# Designing a minibinder against a DKNYY family protein

A tryptophan sits on a loop of the target, a DKNYY family protein from Alteromonadales, in a site rich in aromatic side chains. Facing it is a helical minibinder of 64 residues. Every structure and binding effect described here is computed, and none is measured.

Target sequence: MGSGETELDADHETFEILEHDRYAKDKSRVFYKGRVIEGADAKTFKSIWEFYGVDKYHAFYADTLIPNSYGGSFEVLNGNFSRDGKDYFFNERPLNVCDYKSFKIHDFNDAQGNWLSYDDKCAYYMKCRIPIVDRDSFTVLFGGYTKDKENVYLGNMVVEGADPASFEMIGNTFAGKDKHSCFNGFDRVECL

Starting binder: MRKKEKVLKELEEDPTPEGVLETFEKYDLEGPKKGFKNLSEKYPFSKKTSLFIAEELVENYVKD

Modelled complex:
């Protein structure tokens, strides 16, 4: 238990629980699950999703101010992605996208692929850039695997030694193969 | 700190398969624990692969 966090020190006459029951505020302060959010403007603060709030200056993910966000134009896209007209964000982290206008979240038609995003110049996995070498040949596979003409990637890291030209998924899991080897995650393994 | 953040931080501190399972047990994350155990029984995972898979499971199953 955190000291000083067991009870709200709030103005009971102006206290209100905000929509989605995650945020509360009084006339001067904003709270998330009993903790004061530093830097939030209580007068303009609004809850906009279960984990997101905005004031007229910034956006917030849970109890955390989203760095470099602009609250006036902030928009939640899904449970992990948001934008403000200048950048896209994953949870509380700016993506610093290479091209705002062309940015897309990849649609896998299932939940496990929703962490992949890209624009016309760069690609991203969760809150990190994928160190792609060639955007034009960039191809999305499955299970967090992607590739370009130079490398195979898993998440935001290169799968060392994998041959992108021949790399294919084995089923719909974290396994793949190329013309030389099989892979389980990052790990080169014998093919069955 | 939020539950998801605590879990992710502890996974990074000990990303061995045993460490991942201990962390999932500590936070009572039965879905991720069962999923990770099933995947890890076929092949020994490196720390790098263990961490990647564990973080994927957390993002899919743990909501703040």
């Amino acid at each position: 238990m955190g000291s000083g966090e067991t009870e709200l020190d709030a103005d009971h006459e102006t206290f209100e629980i905000l929509e989605h029951d995650r945020y509360a505020k009084d006339k001067s302060r904003v709270f998330y699950k009993g903790r004061v959010i530093e830097g939030a403007d209580a007068k303009t603060f609004k809850s906009i999703w279960e984990f997101y709030g905005v004031d007229k200056y910034h956006a917030f993910y849970a109890d955390t101010l989203i760095p470099n966000s602009y609250g006036g134009s902030f928009e939640v896209l899904n449970g992990n992605f948001s934008r403000d007209g200048k950048d896209y964000f994953f949870n509380e982290r700016p993506l610093n996208v290479c091209d705002y206008k062309s940015f897309k979240i990849h649609d896998f038609n299932d939940a496990q692929g929703n962490w992949l995003s890209y624009d016309d110049k760069c690609a991203y996995y969760m809150k990190c850039r994928i160190p792609i070498v060639d955007r034009d040949s960039f191809t999305v596979l499955f299970g967090g695997y992607t590739k370009d003409k130079e490398n195979v990637y898993l998440g935001n890291m290169v799968v060392e030694g994998a041959d992108p030209a021949s790399f294919e998924m084995i089923g719909n899991t974290f396994a793949g193969k190329d013309k030389h080897s099989c892979f389980n995650g990052f790990d080169r393994v014998e093919c069955l | 700190m939020r539950k998801k953040e605590k879990v992710l931080k502890e996974l990074e501190e000990d990303p061995t398969p045993e460490g991942v399972l201990e962390t999932f047990e500590k936070y009572d994350l039965e879905g991720p624990k069962k999923g990770f155990k099933n995947l890890s029984e076929k092949y020994p995972f490196s720390k790098k692969t263990s961490l990647f898979i564990a973080e994927e499971l957390v993002e899919n199953y743990v909501k703040d």

The binder's fourth helix lies along the site, running from target Phe186 and Asp187 to that tryptophan, Trp115. Each candidate edits the running best, initially the starting binder, and is compared with it.

## The binder's loops and the ends of helix 4

What happens when p.Lys48Tyr and p.Asn60Ser are made together in helix 4?

Result: Predicted affinity decreases sharply. Binder Lys48 lies against target Met157 and Phe186, whereas tyrosine keeps only Phe186. Binder Asn60 rests on target Trp115, while the shorter serine just grazes it and Gln112. Both positions lose packing, so either edit could be responsible.

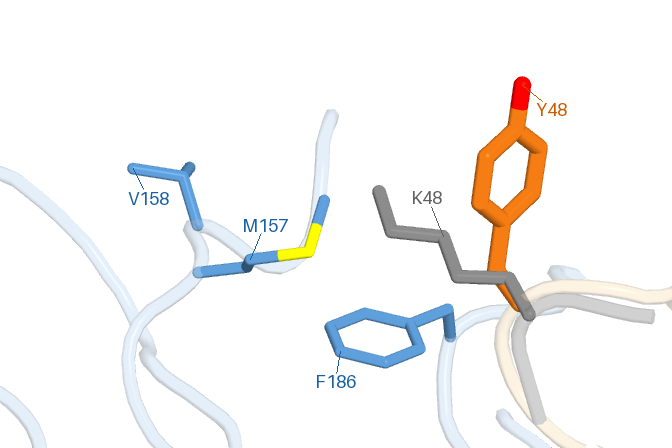
The p.Lys48Tyr edit near target Met157, Val158 and Phe186, with the old side chain gray, the new one orange and target residues blue. These views use one predicted model apiece and draw its polar contacts as dashes; only those that persist from model to model count as bonds in the text.

How does p.Tyr43Gly, in the loop before helix 4, affect the binder?

Result: Computed binding goes up, and this candidate becomes the running best. Binder Tyr43 packs against target Asn184, which glycine hardly reaches. Losing a contact does not explain the gain, though glycine's flexible backbone may let the loop settle more comfortably.

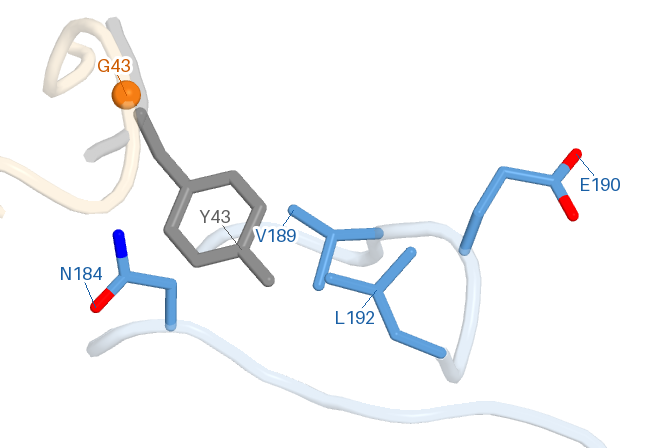
The p.Tyr43Gly edit beside target Asn184, Val189, Glu190 and Leu192.

What follows from p.Leu39Asn in helix 3 with p.Phe45Tyr in the nearby loop?

Result: The candidate is a poorer predicted binder. Binder position 39 still meets target Phe174, and position 45 still meets target Asn184. A polar amide may suit the Phe174 ring less than leucine does, but neither edit is tested alone. Binder Glu56 also loses its contact with that ring.

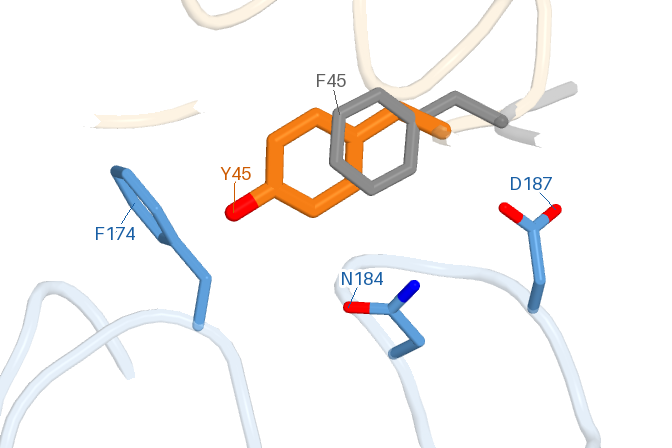
The p.Phe45Tyr edit with target Phe174, Asn184 and Asp187.

Does p.Asp14Asn, in the loop after helix 1, change anything?

Result: Predicted binding is weaker. Neither side chain makes a lasting target contact, so any effect of removing the charge is presumably indirect. Elsewhere, binder Glu59 trades its packing on target Phe90 and Trp115 for a salt bridge with target Lys127.

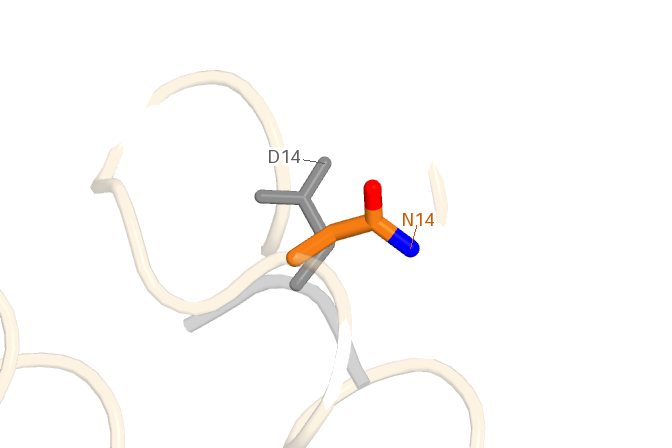
The p.Asp14Asn edit, with no target residue close enough to be drawn.

How does the binder fare with p.Asn60Met, late in helix 4?

Result: It is expected to be a weaker binder. In the running best, binder Asn60 only brushes target Gln112, Gly113 and Trp115, and methionine merely brushes Gly113 and Trp115. The greasier side chain finds no firm packing, while binder Arg2 loses its contacts with target Tyr61 and Glu92.

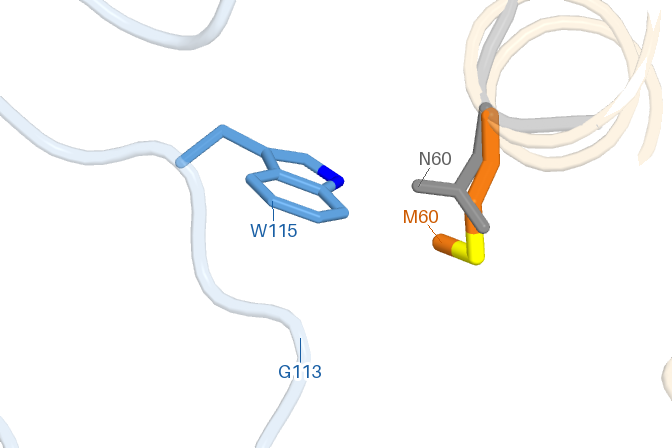
The p.Asn60Met edit near target Gly113 and Trp115, with the old binder laid onto the new pose.

## Around target Phe174 and Trp115

What does p.Glu56Ile do in the middle of helix 4?

Result: Computed binding goes down. Binder Glu56 packs against target Trp115 and Phe174 and hydrogen-bonds to Tyr125. Isoleucine touches Trp115 and Tyr125 but gives up both the hydrogen bond and Phe174. Its shape may fit poorly among these rings.

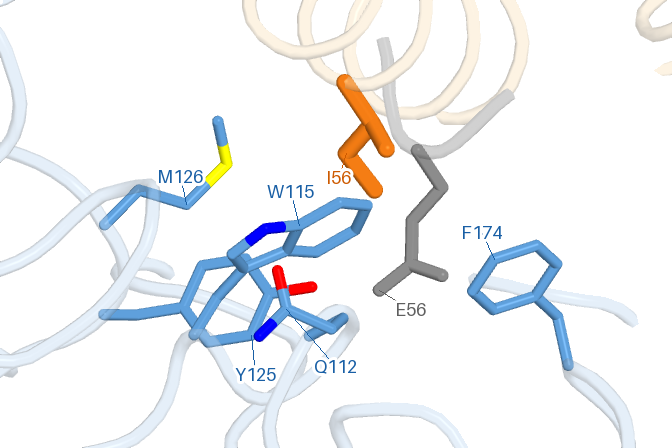
The p.Glu56Ile edit among target Trp115, Tyr125, Met126 and Phe174.

What comes of pairing p.Lys42Phe in helix 3 with p.Ile53Phe in helix 4?

Result: Predicted binding is much weaker. Binder Phe42 settles against target Thr173, which lysine only skims. However, binder Phe53 finds no stable partner, whereas Ile53 rests on target Phe174. The pose shifts, and binder Phe52 also leaves Phe174. The blame cannot be assigned to one ring.

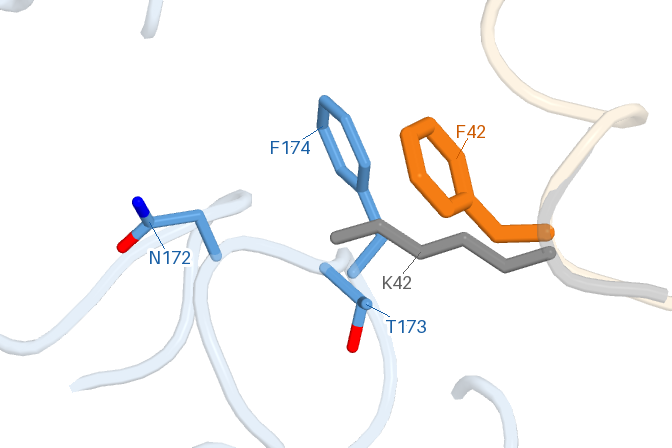
The p.Lys42Phe edit near target Asn172, Thr173 and Phe174, with the old binder laid onto the new pose.

What about p.Leu39Ala in helix 3 together with p.Ile53Leu in helix 4?

Result: Predicted affinity decreases. Both original binder side chains lean on target Phe174, and neither replacement holds a target contact. Alanine is probably too short, and leucine branches differently from isoleucine. The binder shifts, bringing its Thr49 against Phe174, apparently without making up the loss.

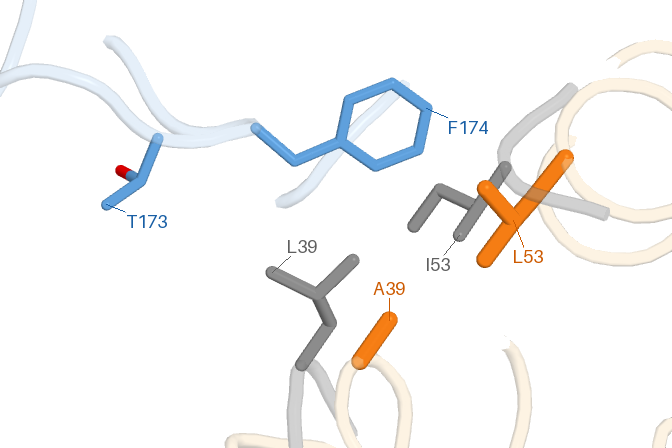
The p.Leu39Ala and p.Ile53Leu edits near target Thr173 and Phe174.

How do p.Phe45Met in the loop and p.Glu56Val in helix 4 perform together?

Result: The candidate is a better predicted binder, and both edits join the running best. Binder Met45 only grazes target Asn184 and Asp187, where phenylalanine packs on Asn184. Binder Val56 loses the hydrogen bond to target Tyr125 but, unlike isoleucine, keeps both Trp115 and Phe174. A compact nonpolar group may suit this gap, although Met45 could share the credit.

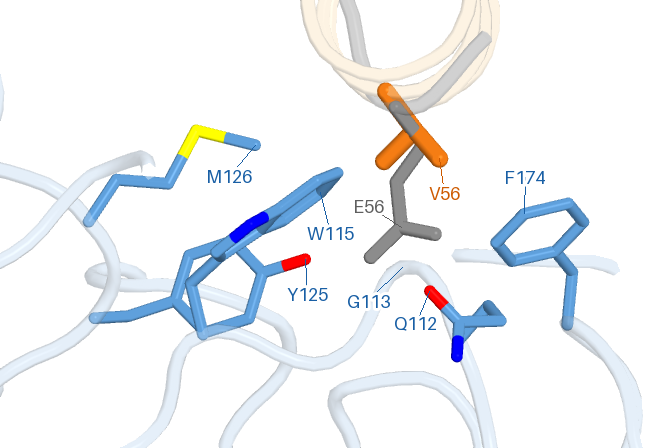
The p.Glu56Val edit among target Trp115, Tyr125, Met126 and Phe174.

## The target's Tyr125, Leu154 and Phe186 patch and its rim

What is the effect of p.Phe52Leu in helix 4?

Result: Computed binding goes down steeply. Binder Phe52 nestles against target Tyr125, Leu154, Gly155, Phe174 and Phe186. Leucine keeps all of these except Gly155. The large penalty suggests that hydrophobicity is not enough, and that a broad, flat ring fills this patch better.

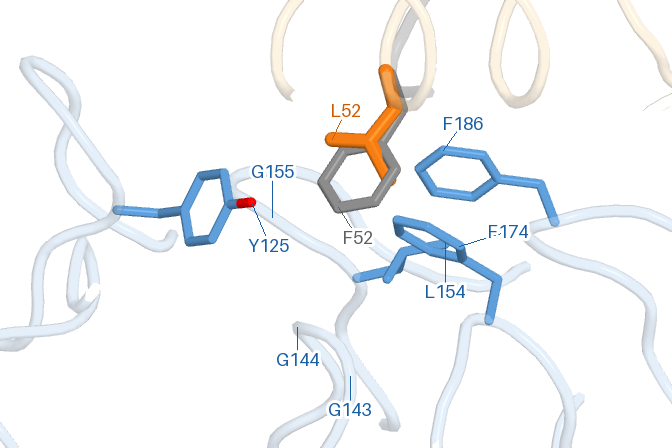
The p.Phe52Leu edit with target Tyr125, Leu154, Gly155, Phe174 and Phe186.

What happens with p.Lys4Glu and p.Glu5Arg in helix 1, plus p.Thr49Val in helix 4?

Result: This is a far poorer predicted binder, with no reliable placement on the target. In the running best, binder Lys4 hydrogen-bonds to target Tyr61, and binder Glu5 sits near the like-charged target Glu92. Binder Thr49 hydrogen-bonds to target Asp187 and the Phe186 backbone. Valine lacks the hydroxyl for this, a plausible cause, but the charge reversals may also matter.

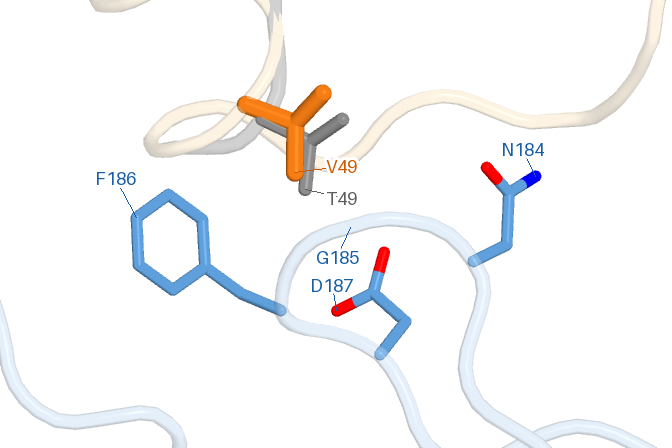
The p.Thr49Val edit beside target Asn184, Gly185, Phe186 and Asp187.

How does p.Lys4Met in helix 1 combine with p.Phe52Leu and p.Ile53Leu in helix 4?

Result: Predicted affinity decreases greatly. Binder Met4 loses lysine's hydrogen bond to target Tyr61, and binder Leu52 no longer reaches target Tyr125. Binder Leu53 preserves the contact with target Phe174. Leucine at 52 is costly by itself, so it may account for much of this drop.

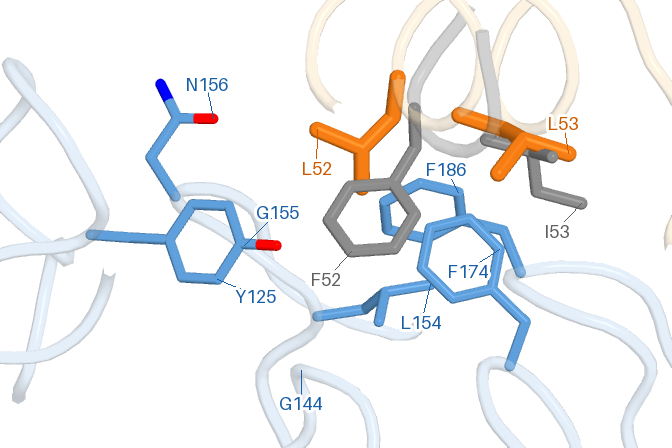
The p.Phe52Leu and p.Ile53Leu edits near target Tyr125, Leu154, Phe174 and Phe186.

What does p.Phe52Ser do at the same spot in helix 4?

Result: The candidate is expected to be a much weaker binder. No trustworthy pose emerges, so serine's contacts cannot be described. A small polar side chain would presumably leave the target's hydrophobic patch unfilled.

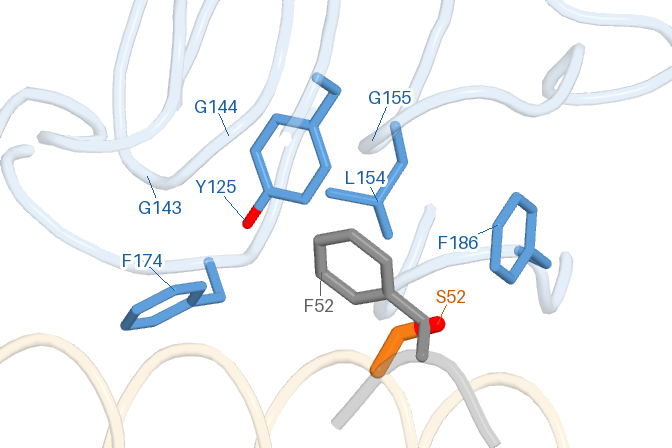
The p.Phe52Ser edit with target Tyr125, Leu154, Gly155 and Phe186.

And p.Phe52Tyr in helix 4, accompanied by p.Lys6Met in helix 1?

Result: Predicted binding is weaker, though by less than with leucine or serine. Binder Tyr52 retains phenylalanine's packing partners and adds a hydrogen bond to target Tyr125. Its hydroxyl may be costly to bury in so nonpolar a place. Binder position 6 stays clear of the target before and after, but an indirect effect remains possible.

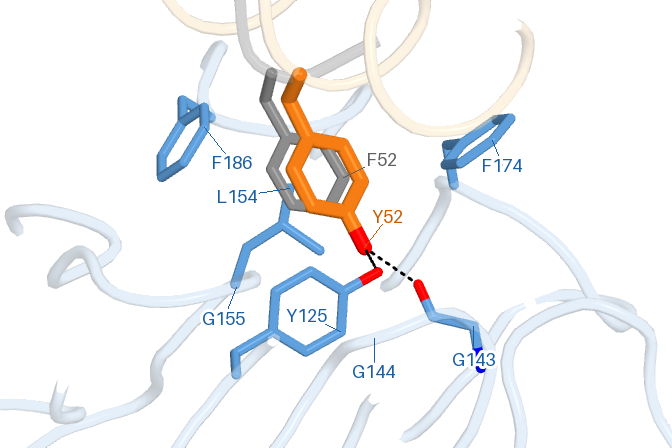
The p.Phe52Tyr edit with target Tyr125, Leu154, Gly155, Phe174 and Phe186.

## Helix 4 and the binder's tail

How does p.Glu59Ala, late in helix 4, affect the complex?

Result: Computed binding goes down. Binder Glu59 hydrogen-bonds to target Asn80 and Asn91 while lying against Phe90, Trp115 and Met126. Alanine keeps only Trp115. Glutamate probably serves twice here, packing with its stem and accepting hydrogen bonds at its tip.

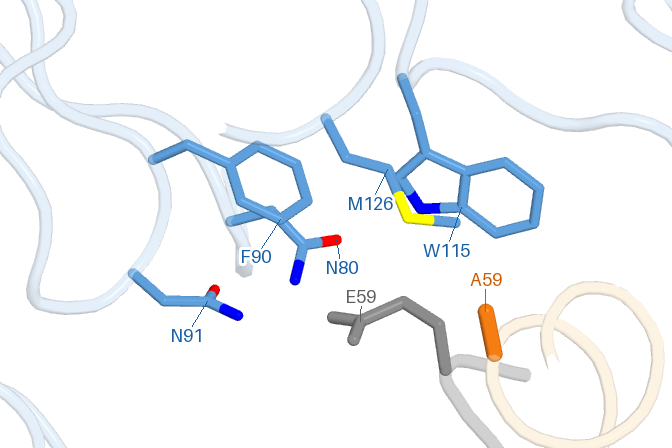
The p.Glu59Ala edit among target Asn80, Phe90, Asn91, Trp115 and Met126.

What follows from p.Thr49Ala, p.Ile53Leu and p.Val56Ile, all in helix 4?

Result: Predicted affinity decreases markedly, and the binder has no dependable pose. Alanine cannot make binder Thr49's side-chain hydrogen bonds at target Phe186 and Asp187. The other edits reshape binder side chains that rest on target Phe174 and, for Val56, Trp115. Both candidates lacking Thr49 lose their pose, which points to its hydroxyl without isolating it.

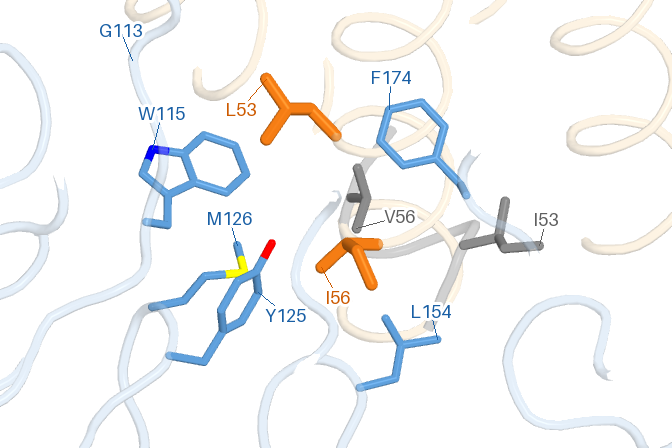
The p.Val56Ile and p.Ile53Leu edits near target Trp115, Tyr125 and Phe174.

What comes of p.Pro17Val in helix 2, p.Ile53Phe in helix 4 and p.Asp64Glu in the tail?

Result: Predicted binding is stronger, and all three edits enter the running best. Binder Asp64 makes backbone hydrogen bonds with target Tyr32 and Lys33. The longer Glu64 forms salt bridges with target Arg22 and Lys33, hydrogen-bonds to Tyr32 and packs against Phe51 and Tyr61.

Binder position 53 moves from target Phe174 to Gln112, a partner that Phe53 lacks in the candidate with Phe42. Binder Leu39 and Phe52 also leave Phe174, and binder position 17 stays off the interface. The new tail contacts are an attractive explanation, but no edit is isolated.

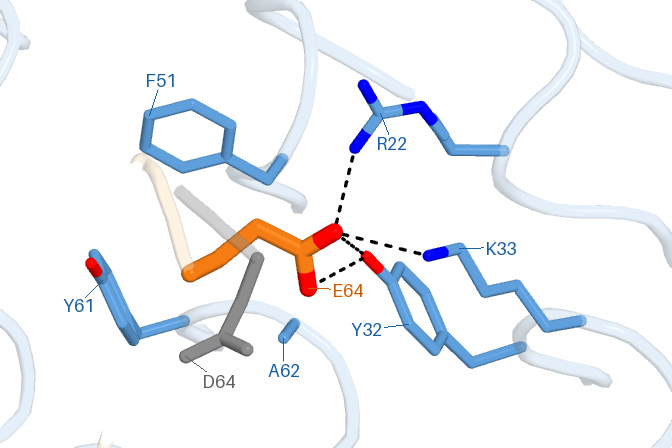
The p.Asp64Glu edit with target Arg22, Tyr32, Lys33, Phe51 and Tyr61.

## What this target wants from a binder

That candidate is the best overall, carrying p.Pro17Val, p.Tyr43Gly, p.Phe45Met, p.Ile53Phe, p.Glu56Val and p.Asp64Glu. It is a far better predicted binder than the start, and its interface is modelled with confidence.

Final binder: MRKKEKVLKELEEDPTVEGVLETFEKYDLEGPKKGFKNLSEKGPMSKKTSLFFAEVLVENYVKE

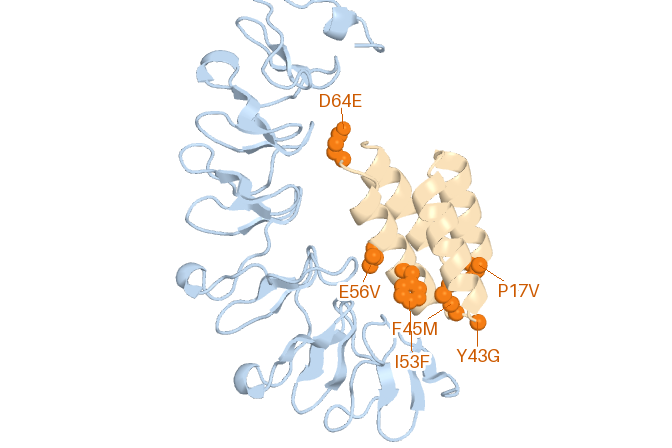
The whole final complex, with the target pale blue, the binder pale orange and side chains that differ from the start as orange spheres.

The predictions favor an interface carried by helix 4, with phenylalanine at binder position 52 against target Tyr125, Leu154, Gly155 and Phe186. They also favor glutamate at binder position 59, reaching target Asn80 and Asn91, and glycine at position 43 in the loop.

Other preferences rest on combined edits and are less certain. Binder Thr49 offers a hydroxyl to target Asp187 and the Phe186 backbone, and binder Lys48 lays a long chain across target Met157 and Phe186. Compact binder Val56 fits against target Trp115, while binder Glu64 pairs with target Arg22 and Lys33. Contact with target Phe174 appears dispensable when other contacts replace it.

In the binder, the predictions argue against isoleucine at 56, methionine at 60, asparagine at 14 and alanine at 59. Above all, they discourage giving up the ring at 52 or, less certainly, the hydroxyl at 49.